# Editing a minibinder against a Fusarium reductase

The target is 3-oxoacyl-[acyl-carrier protein] reductase from Fusarium.

Target sequence: MVYSLNTPATPSSQAVAPALAAAPLFCSPERAPLVLPWRILFSCITIAVDISDPLSIKTMVKATVEVFGRLDYAVNSAGDRVIGANLTGTFDSMKEEARQMLRQQPLDTSAPAQSQRGAIVNISSIAGLIGIRYSSAYVAFKHGVSGITKNFALDYPEIKVNAVAPGYIATPITSAPGEMSRNAREKVANWVPMKRFGQPEEVAETIVWLLSGRSNFVHGTLIAIDSGYTAQ

Starting binder: SKAEKFRRAIAENPDINVIELIAVPDLGGEELKEKQKKLAKILRKLAEKAYKKAAKKAEEEGDPVAASNAEVFKLNIEALEEIENS

Backbone model:
């Protein structure tokens, strides 16, 4: 699992940055109680991939399967600036992931009647649920991620596909002293109902639950992790 | 550590594209480590290709975004080498 630690600390046009917990998703999610610290019990490999290159996406999926024998869980968290490449890259990633998962035996964690072959979680944003002033390109991108999540869920009922829509999440940049951090804190103090940043672990708990066998009827949905920001 | 430098560089670069694929890890500690080393070797070669592409674009276009992306891929290579040699 890779964090997108790109938090817009200053411009309102980047109101929401996606964030992921550091917790690896190589564990057995049906057995991974949410009571244990993820980073202590699990390790992961973090990579940067050029998602604008479809061959790089294919190579990464193939390498994972060559080493581990199968691909069961995927979390797609594209960056926020190159909108066309990031949306297309998310779609291409989902296609390669789904293609591989459909060739595999169902997950042992699926209920006997459900025959799930894998699970995919996409990282959207509250900008994928609502409009954000001065962020039209980012809003369009994240709404596109929300849209392809819904469509893949309909087209691939044997692959559990959902998205998370994070609100304001604490990152090293938003937690550091300075102008960017001060502006982010002011925005949270005025607009976030709980008056705090969410933690990366609070996003990860939902992602792991969505990947696990404990959410098998949750399919094609977007879950806001935003303190109720989008409920107002 | 080199992994921490890499993760920090991702956080400081809003233009980098990052993705993760996850396999079923019903593995013991030693077997998991061996597979992670093997995967890190394959993925380092992929990161080297991405580095060369970004560095070339930075040189030819004077693009500060491509230069920043090249630095992130360089740090990714270093973090993957650390795993390979662990």
């Amino acid at each position: 699992m890779v964090y997108s630690l790109n938090t817009p600390a200053t411009p309102s046009s980047q109101a929401v940055a996606p964030a992921l917990a550091a917790a690896p998703l190589f564990c057995s999610p049906e057995r991974a109680p949410l009571v244990l610290p993820w980073r202590i019990l699990f390790s992961c490999i973090t990579i940067a991939v050029d998602i604008s290159d479809p061959l790089s996406i294919k190579t990464m999926v193939k390498a994972t399967v060559e080493v581990f024998g199968r691909l069961d869980y995927a979390v797609n968290s594209a960056g926020d600036r190159v909108i066309g490449a990031n949306l297309t890259g998310t779609f291409d990633s989902m296609k390669e992931e789904a293609r591989q998962m459909l060739r595999q035996q169902p997950l042992d964690t699926s209920a006997p009647a459900q025959s799930q072959r894998g699970a995919i979680v996409n990282i959207s944003s509250i900008a994928g649920l609502i409009g954000i002033r001065y962020s039209s390109a980012y809003v369009a991108f994240k709404h596109g991620v929300s849209g392809i999540t819904k469509n893949f869920a309909l087209d691939y009922p044997e692959i559990k596909v959902n998205a998370v829509a994070p609100g304001y999440i604490a990152t090293p940049i938003t937690s550091a002293p300075g102008e960017m951090s001060r502006n982010a804190r002011e925005k949270v103090a005025n607009w976030v109902p709980m008056k705090r940043f969410g933690q990366p672990e609070e996003v990860a708990e939902t992602i792991v639950w969505l990947l696990s066998g404990r959410s098998n009827f949750v399919h094609g949905t977007l879950i806001a992790i935003d303190s109720g920001y989008t409920a107002q | 550590s080199k992994a921490e430098k890499f993760r920090r560089a991702i956080a400081e670069n809003p233009d980098i594209n990052v993705i993760e694929l996850i396999a079923v890890p019903d593995l013991g500690g030693e077997e998991l480590k061996e597979k992670q080393k093997k995967l890190a070797k394959i993925l380092r070669k992929l990161a080297e290709k991405a580095y060369k592409k970004a560095a070339k674009k930075a040189e030819e276009e004077g693009d500060p975004v491509a230069a920043s992306n090249a630095e992130v891929f360089k740090l990714n290579i270093e973090a993957l080498e650390e795993i390979e040699n662990s």

Every structure and outcome here is predicted by computation, and none is measured in an experiment.

## The binder's strand and neighbouring helices

Q: Binder strand residues I22 and A23 make no consistent target contact. What does I22T/A23R do?

A: It ranks worse than the start, with no reliable pose. Lost contacts cannot explain this, though added polarity may unsettle the strand.

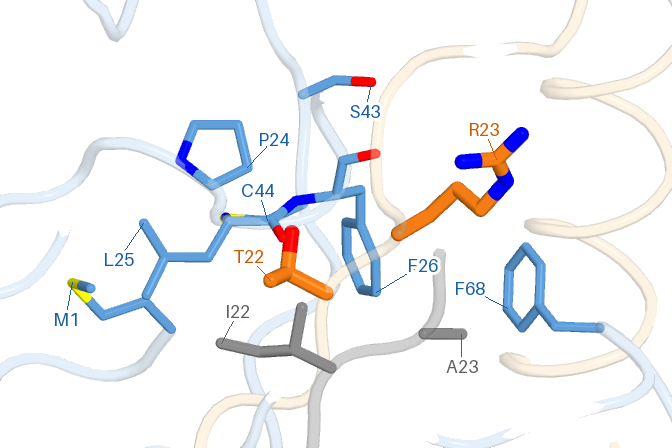
I22T/A23R overlaid on the starting pose, with old side chains gray, new ones orange and target residues, including F26 and F68, blue. Dashes in these pictures mark polar contacts in a single prediction; a bond that most other predictions lack is treated as absent in the text.

Q: Binder E20 touches target M1, while L46, on helix 2, rests against target S56 and T59. How does E20K/L46F fare?

A: The ranking is essentially unchanged, so the start remains the running best. In a shifted pose, K20 meets target Y3 and F46 keeps leucine's partners, suggesting room for a larger hydrophobe.

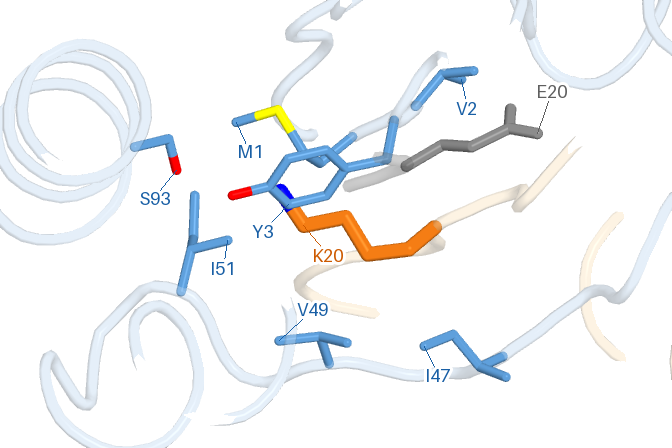
E20K near target M1 and Y3.

Q: What if the uncontacted strand pair takes opposite charges, through I22D/A23K?

A: The result is a predicted loss, and the binder's placement is uncertain. Aspartate suits strands much less than isoleucine does, which may contribute.

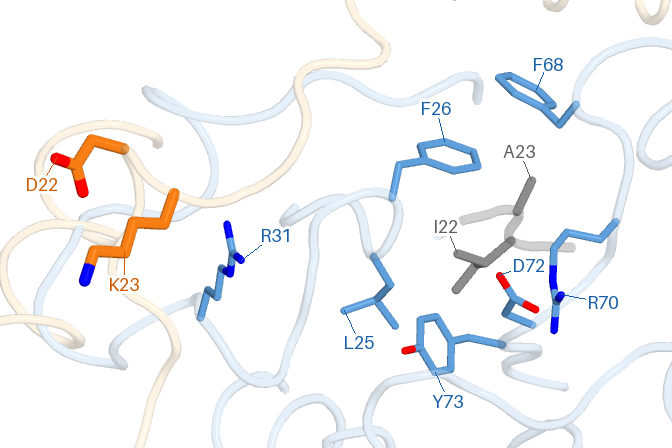
I22D/A23K overlaid on the starting pose, near target F26, R70 and D72.

Q: Strand residue L21 grazes target T64, and F73, on helix 3, lies against target A48. What follows from L21E/F73L?

A: The design ranks worse and finds no dependable pose. Either charging the strand or removing the aromatic ring could cost nonpolar packing.

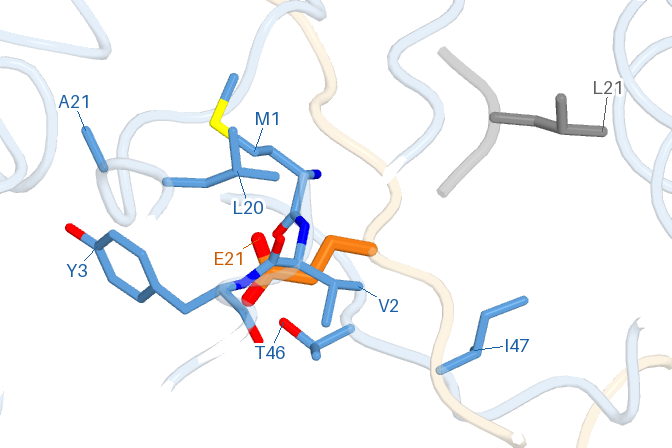
L21E overlaid on the starting pose, near target T46 and I47.

## Helix 2 and the surface it faces

Q: Binder L39 nestles among target I45, A63, V67 and F68, and L46 meets target S56 and T59. How does L39N/L46E compare?

A: It brings a large predicted loss, with no trustworthy pose. Two polar replacements probably spoil a helix face that covers a largely hydrophobic patch.

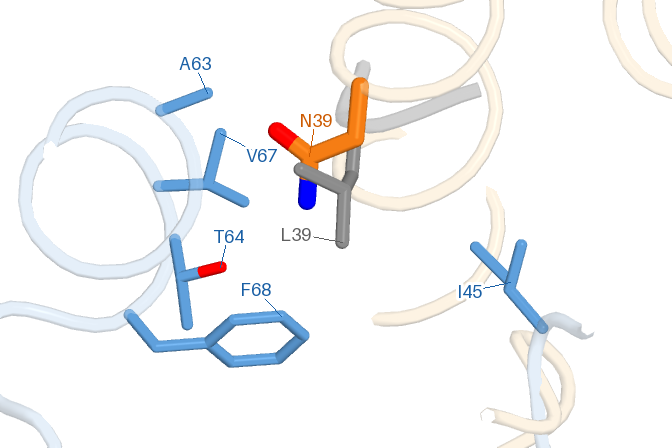
L39N overlaid on the starting pose, among target I45, A63, V67 and F68.

Q: R7, on binder helix 1, has no lasting partner, while K38 leans on target V67. What about R7I/K38H?

A: This ranks far worse, and the pose is unresolved. Histidine may not reproduce the packing of lysine's long stem, or the binder's fold may depend on R7.

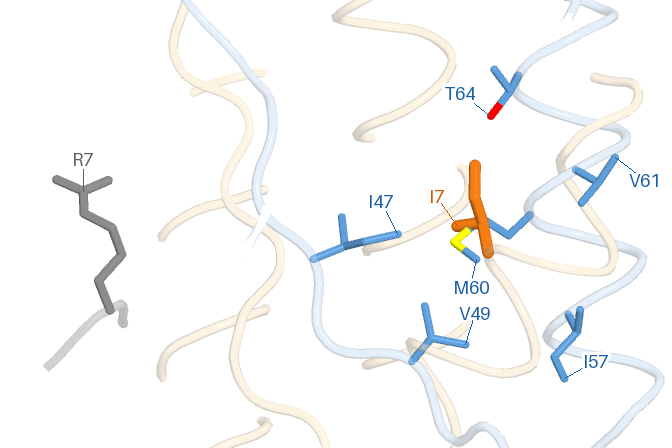
R7I overlaid on the starting pose, near target I47, V49 and M60.

Q: Binder K35 hydrogen-bonds to the target's V67 backbone and touches V67 and F68. Binder Q36 hydrogen-bonds to target S43 and touches I45. Where does K35E/Q36M land?

A: It ranks far worse, without a credible pose. Glutamate cannot donate lysine's hydrogen bond and methionine lacks glutamine's amide, so both polar anchors are plausibly lost.

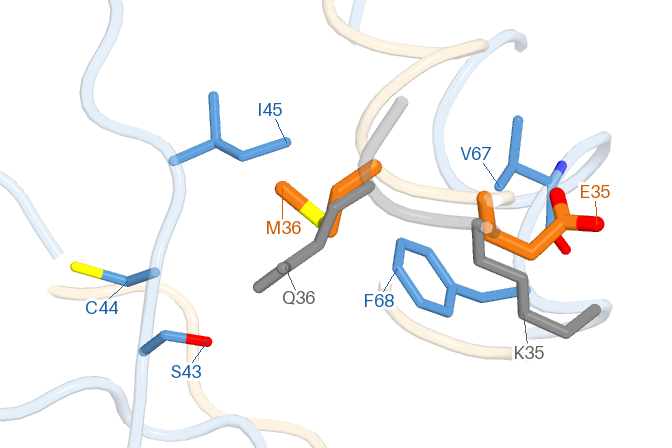
K35E/Q36M overlaid on the starting pose, near target S43, I45 and V67.

Q: With Q36 against target S43 and I45, and L46 against target S56 and T59, what does Q36H/L46V do?

A: It gives a large predicted gain and becomes the running best. H36 keeps a hydrogen bond to target S43 and the I45 contact, while V46 meets target M60. The pose shifts: binder P14 gains packing with target D80, N17 gains it with target V49, and I83 leaves target I45. The smaller valine may let the binder settle more favourably, but neither edit is tested alone.

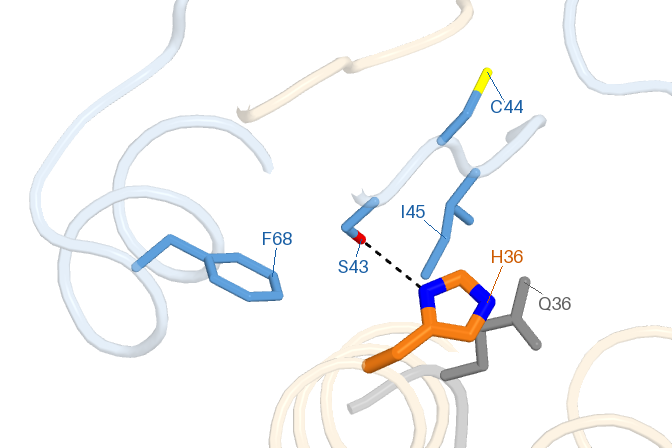
Q36H beside target S43, I45 and F68.

## The strand, its loops and helix 1

Q: In the new running best, E20 hydrogen-bonds to target T46 and the backbones of target C27 and V75. Binder A23 pairs its backbone with target S43 and touches F68. How does E20H/A23V fare?

A: A large predicted loss follows. The pose moves, H20 pairs with target I47, and V23 meets target F26, F42 and C44. Backbone bonds to target V49 and D80 disappear, suggesting a strand pulled out of alignment.

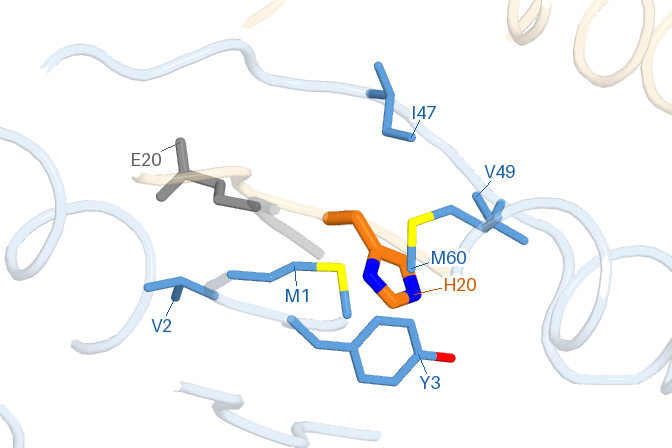
E20H near target Y3, I47 and M60, with the old binder overlaid on the new pose.

Q: Loop residue V24 touches target I40, F42, D72 and Y73, and E20 bridges target C27, T46 and V75. What comes of E20H/V24R?

A: It ranks far worse. H20 retains the backbone bond to target V75 but loses C27 and T46, while R24 turns toward target F68 and R70. Suspicion falls on E20H, shared with the previous trial, perhaps because histidine cannot match the carboxylate's hydrogen bonds.

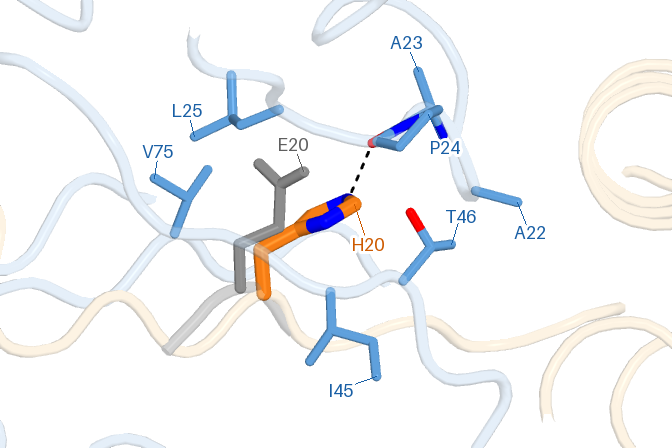
E20H near target A23, T46 and V75.

Q: Binder F6 covers target T46 and A48. I19 pairs its backbone with target I47 and touches target V49 and N76. What does F6L/I19L change?

A: The predicted loss is large, and no pose is convincing. Both edits remain hydrophobic, so shape probably matters, whether the flat ring or isoleucine's strand-favouring branch.

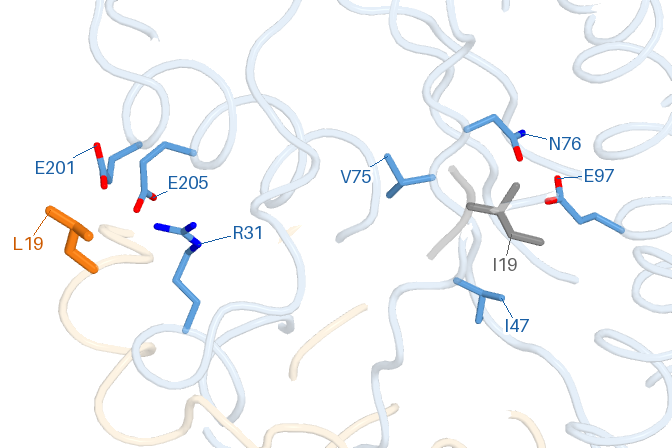
I19L overlaid on the running best's pose, near target I47, V75 and N76.

Q: Binder E12 touches target P172, and K49 forms a salt bridge with target D53. How does E12L/K49E rank?

A: Far worse. The pose shifts, and neither new residue holds a steady contact. Repulsion between E49 and target D53 is a plausible contributor, although binder K53 picks up that salt bridge.

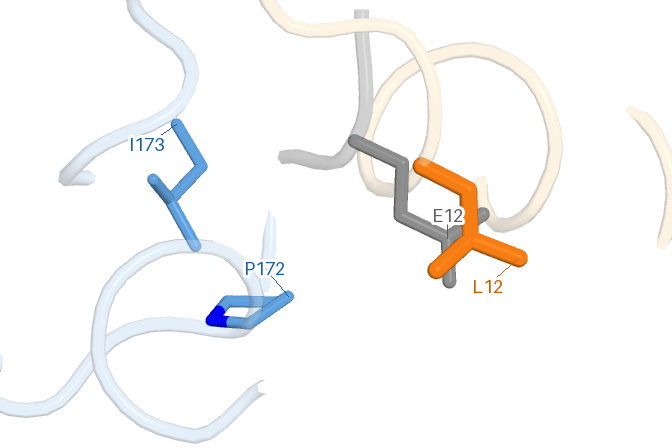
E12L with target P172 and I173.

Q: Binder A23 meets target S43 and F68, and V24 meets target I40, F42, D72 and Y73. What happens with A23V/V24R?

A: The pair ranks better and is carried forward. V23 keeps alanine's contacts, and R24 lies against target I40 and F42, preserving the backbone bond to target D72. Contacts change little, so valine's preference for strands may be what helps. Each edit earlier lost alongside E20H, which further implicates that histidine.

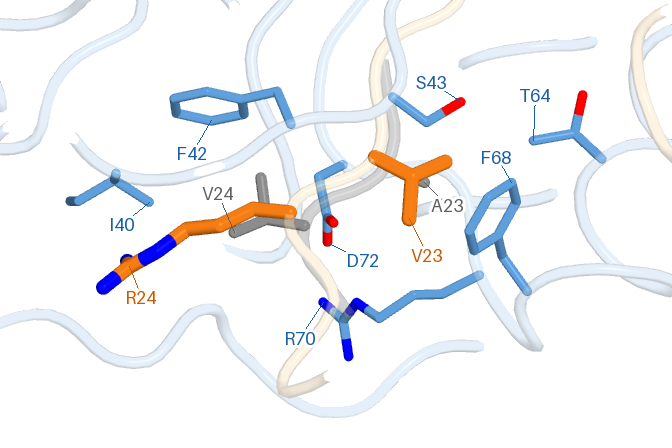
A23V/V24R near target I40, F42, S43, F68 and D72.

## The interface core and polar rim

Q: Binder A3 has no regular target partner, and V46 touches target M60. What is the effect of A3H/V46Q?

A: It ranks far worse than the updated running best. H3 stays unengaged, while Q46 meets target T59 in a shifted pose. As with the earlier L46E, a polar side chain may fit poorly beside methionine.

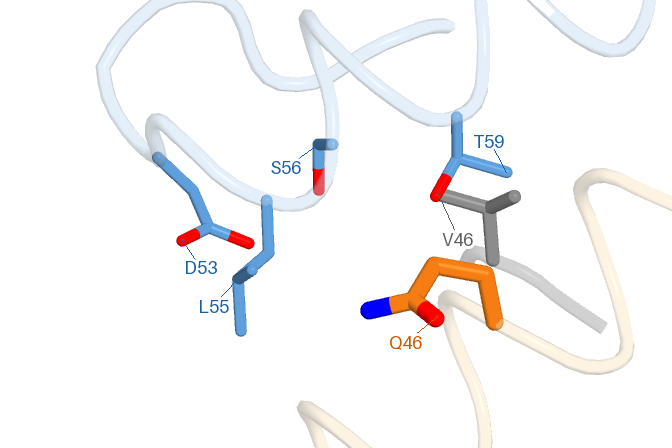
V46Q near target S56 and T59, with the old binder overlaid on the new pose.

Q: Binder I19 and E20 pair their backbones with target I47 and V75, respectively. What does I19P/E20Y bring?

A: A large predicted loss. The binder moves, with P19 touching target M60 and Y20 reaching target M1 and Y3 while still paired with V75. The bond to target I47 is gone, probably because proline lacks the backbone NH used in strand pairing.

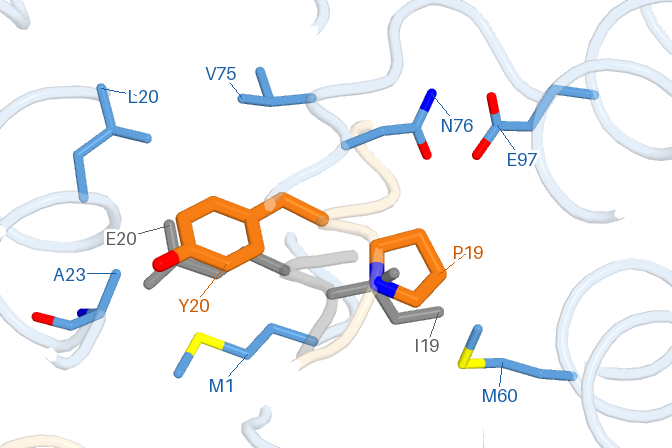
I19P/E20Y near target M1, M60 and V75.

Q: Binder D15 makes a salt bridge with target R81 and a backbone bond to target N86. Binder N76 hydrogen-bonds to the target backbone at T46 and A48. How does D15N/N76Q do?

A: It ranks worse. N15 still touches target R81 but loses the salt bridge and the N86 bond, and Q76 hydrogen-bonds only to target A48. Charge at one site or length at the other may matter.

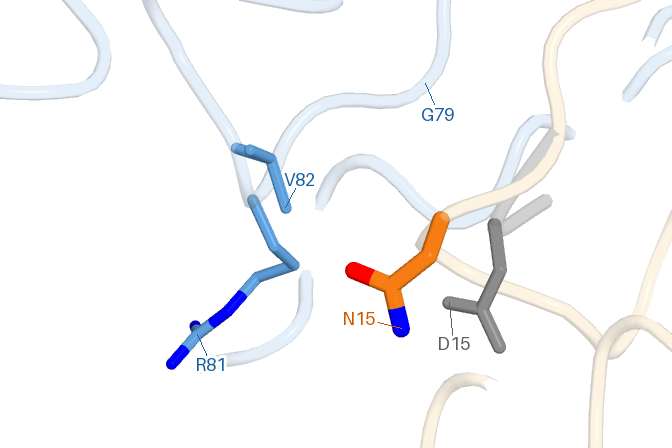
D15N beside target R81.

Q: Binder E20 contacts target C27, T46 and V75, and K53 hydrogen-bonds to target S52. Where does E20H/K53R rank?

A: Far worse, although R53 forms salt bridges with target D50 and D53 and H20 still bonds to target T46. Binder D15 and N17 lose backbone-mediated bonds with target N86. E20H is the likelier cause, since every design carrying it suffers a large predicted loss.

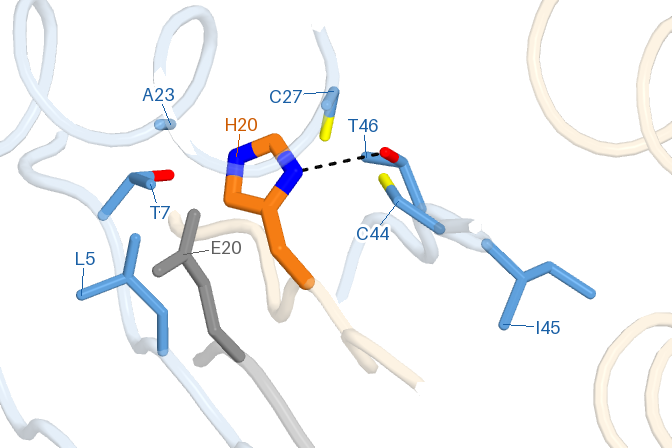
E20H near target L5, A23 and T46.

## The whole interface

The overall best design carries A23V/V24R/Q36H/L46V. It ranks far better than the start, and its interface is predicted with confidence.

Final binder: SKAEKFRRAIAENPDINVIELIVRPDLGGEELKEKHKKLAKILRKVAEKAYKKAAKKAEEEGDPVAASNAEVFKLNIEALEEIENS

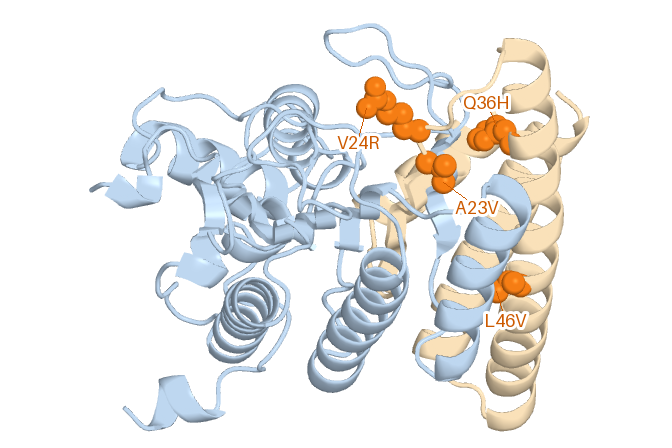
The final complex, with the target pale blue, the binder pale orange and the edited side chains as orange spheres.

The predictions favour a binder strand, residues 17 to 23, whose backbone pairs with target S43 to V49 on one side and D72 to S77 on the other. They prefer isoleucine at 19, glutamate at 20 and hydrophobic residues at 21 to 23, with arginine accommodated at 24.

On helix 2, they favour leucine at 39 against target I45, A63, V67 and F68, a compact hydrophobe at 46 against target M60, and hydrogen-bond donors at 35 and 36. Elsewhere they support keeping binder aromatics F6 and F73 over target A48, binder N76 against the target backbone, D15 opposite target R81, and K49 opposite target D53.

Because edits come in pairs, these individual preferences are inferences. The predictions argue against histidine at 20, proline in the strand, polar replacements on the hydrophobic faces, and removing or reversing charges that already complement the target.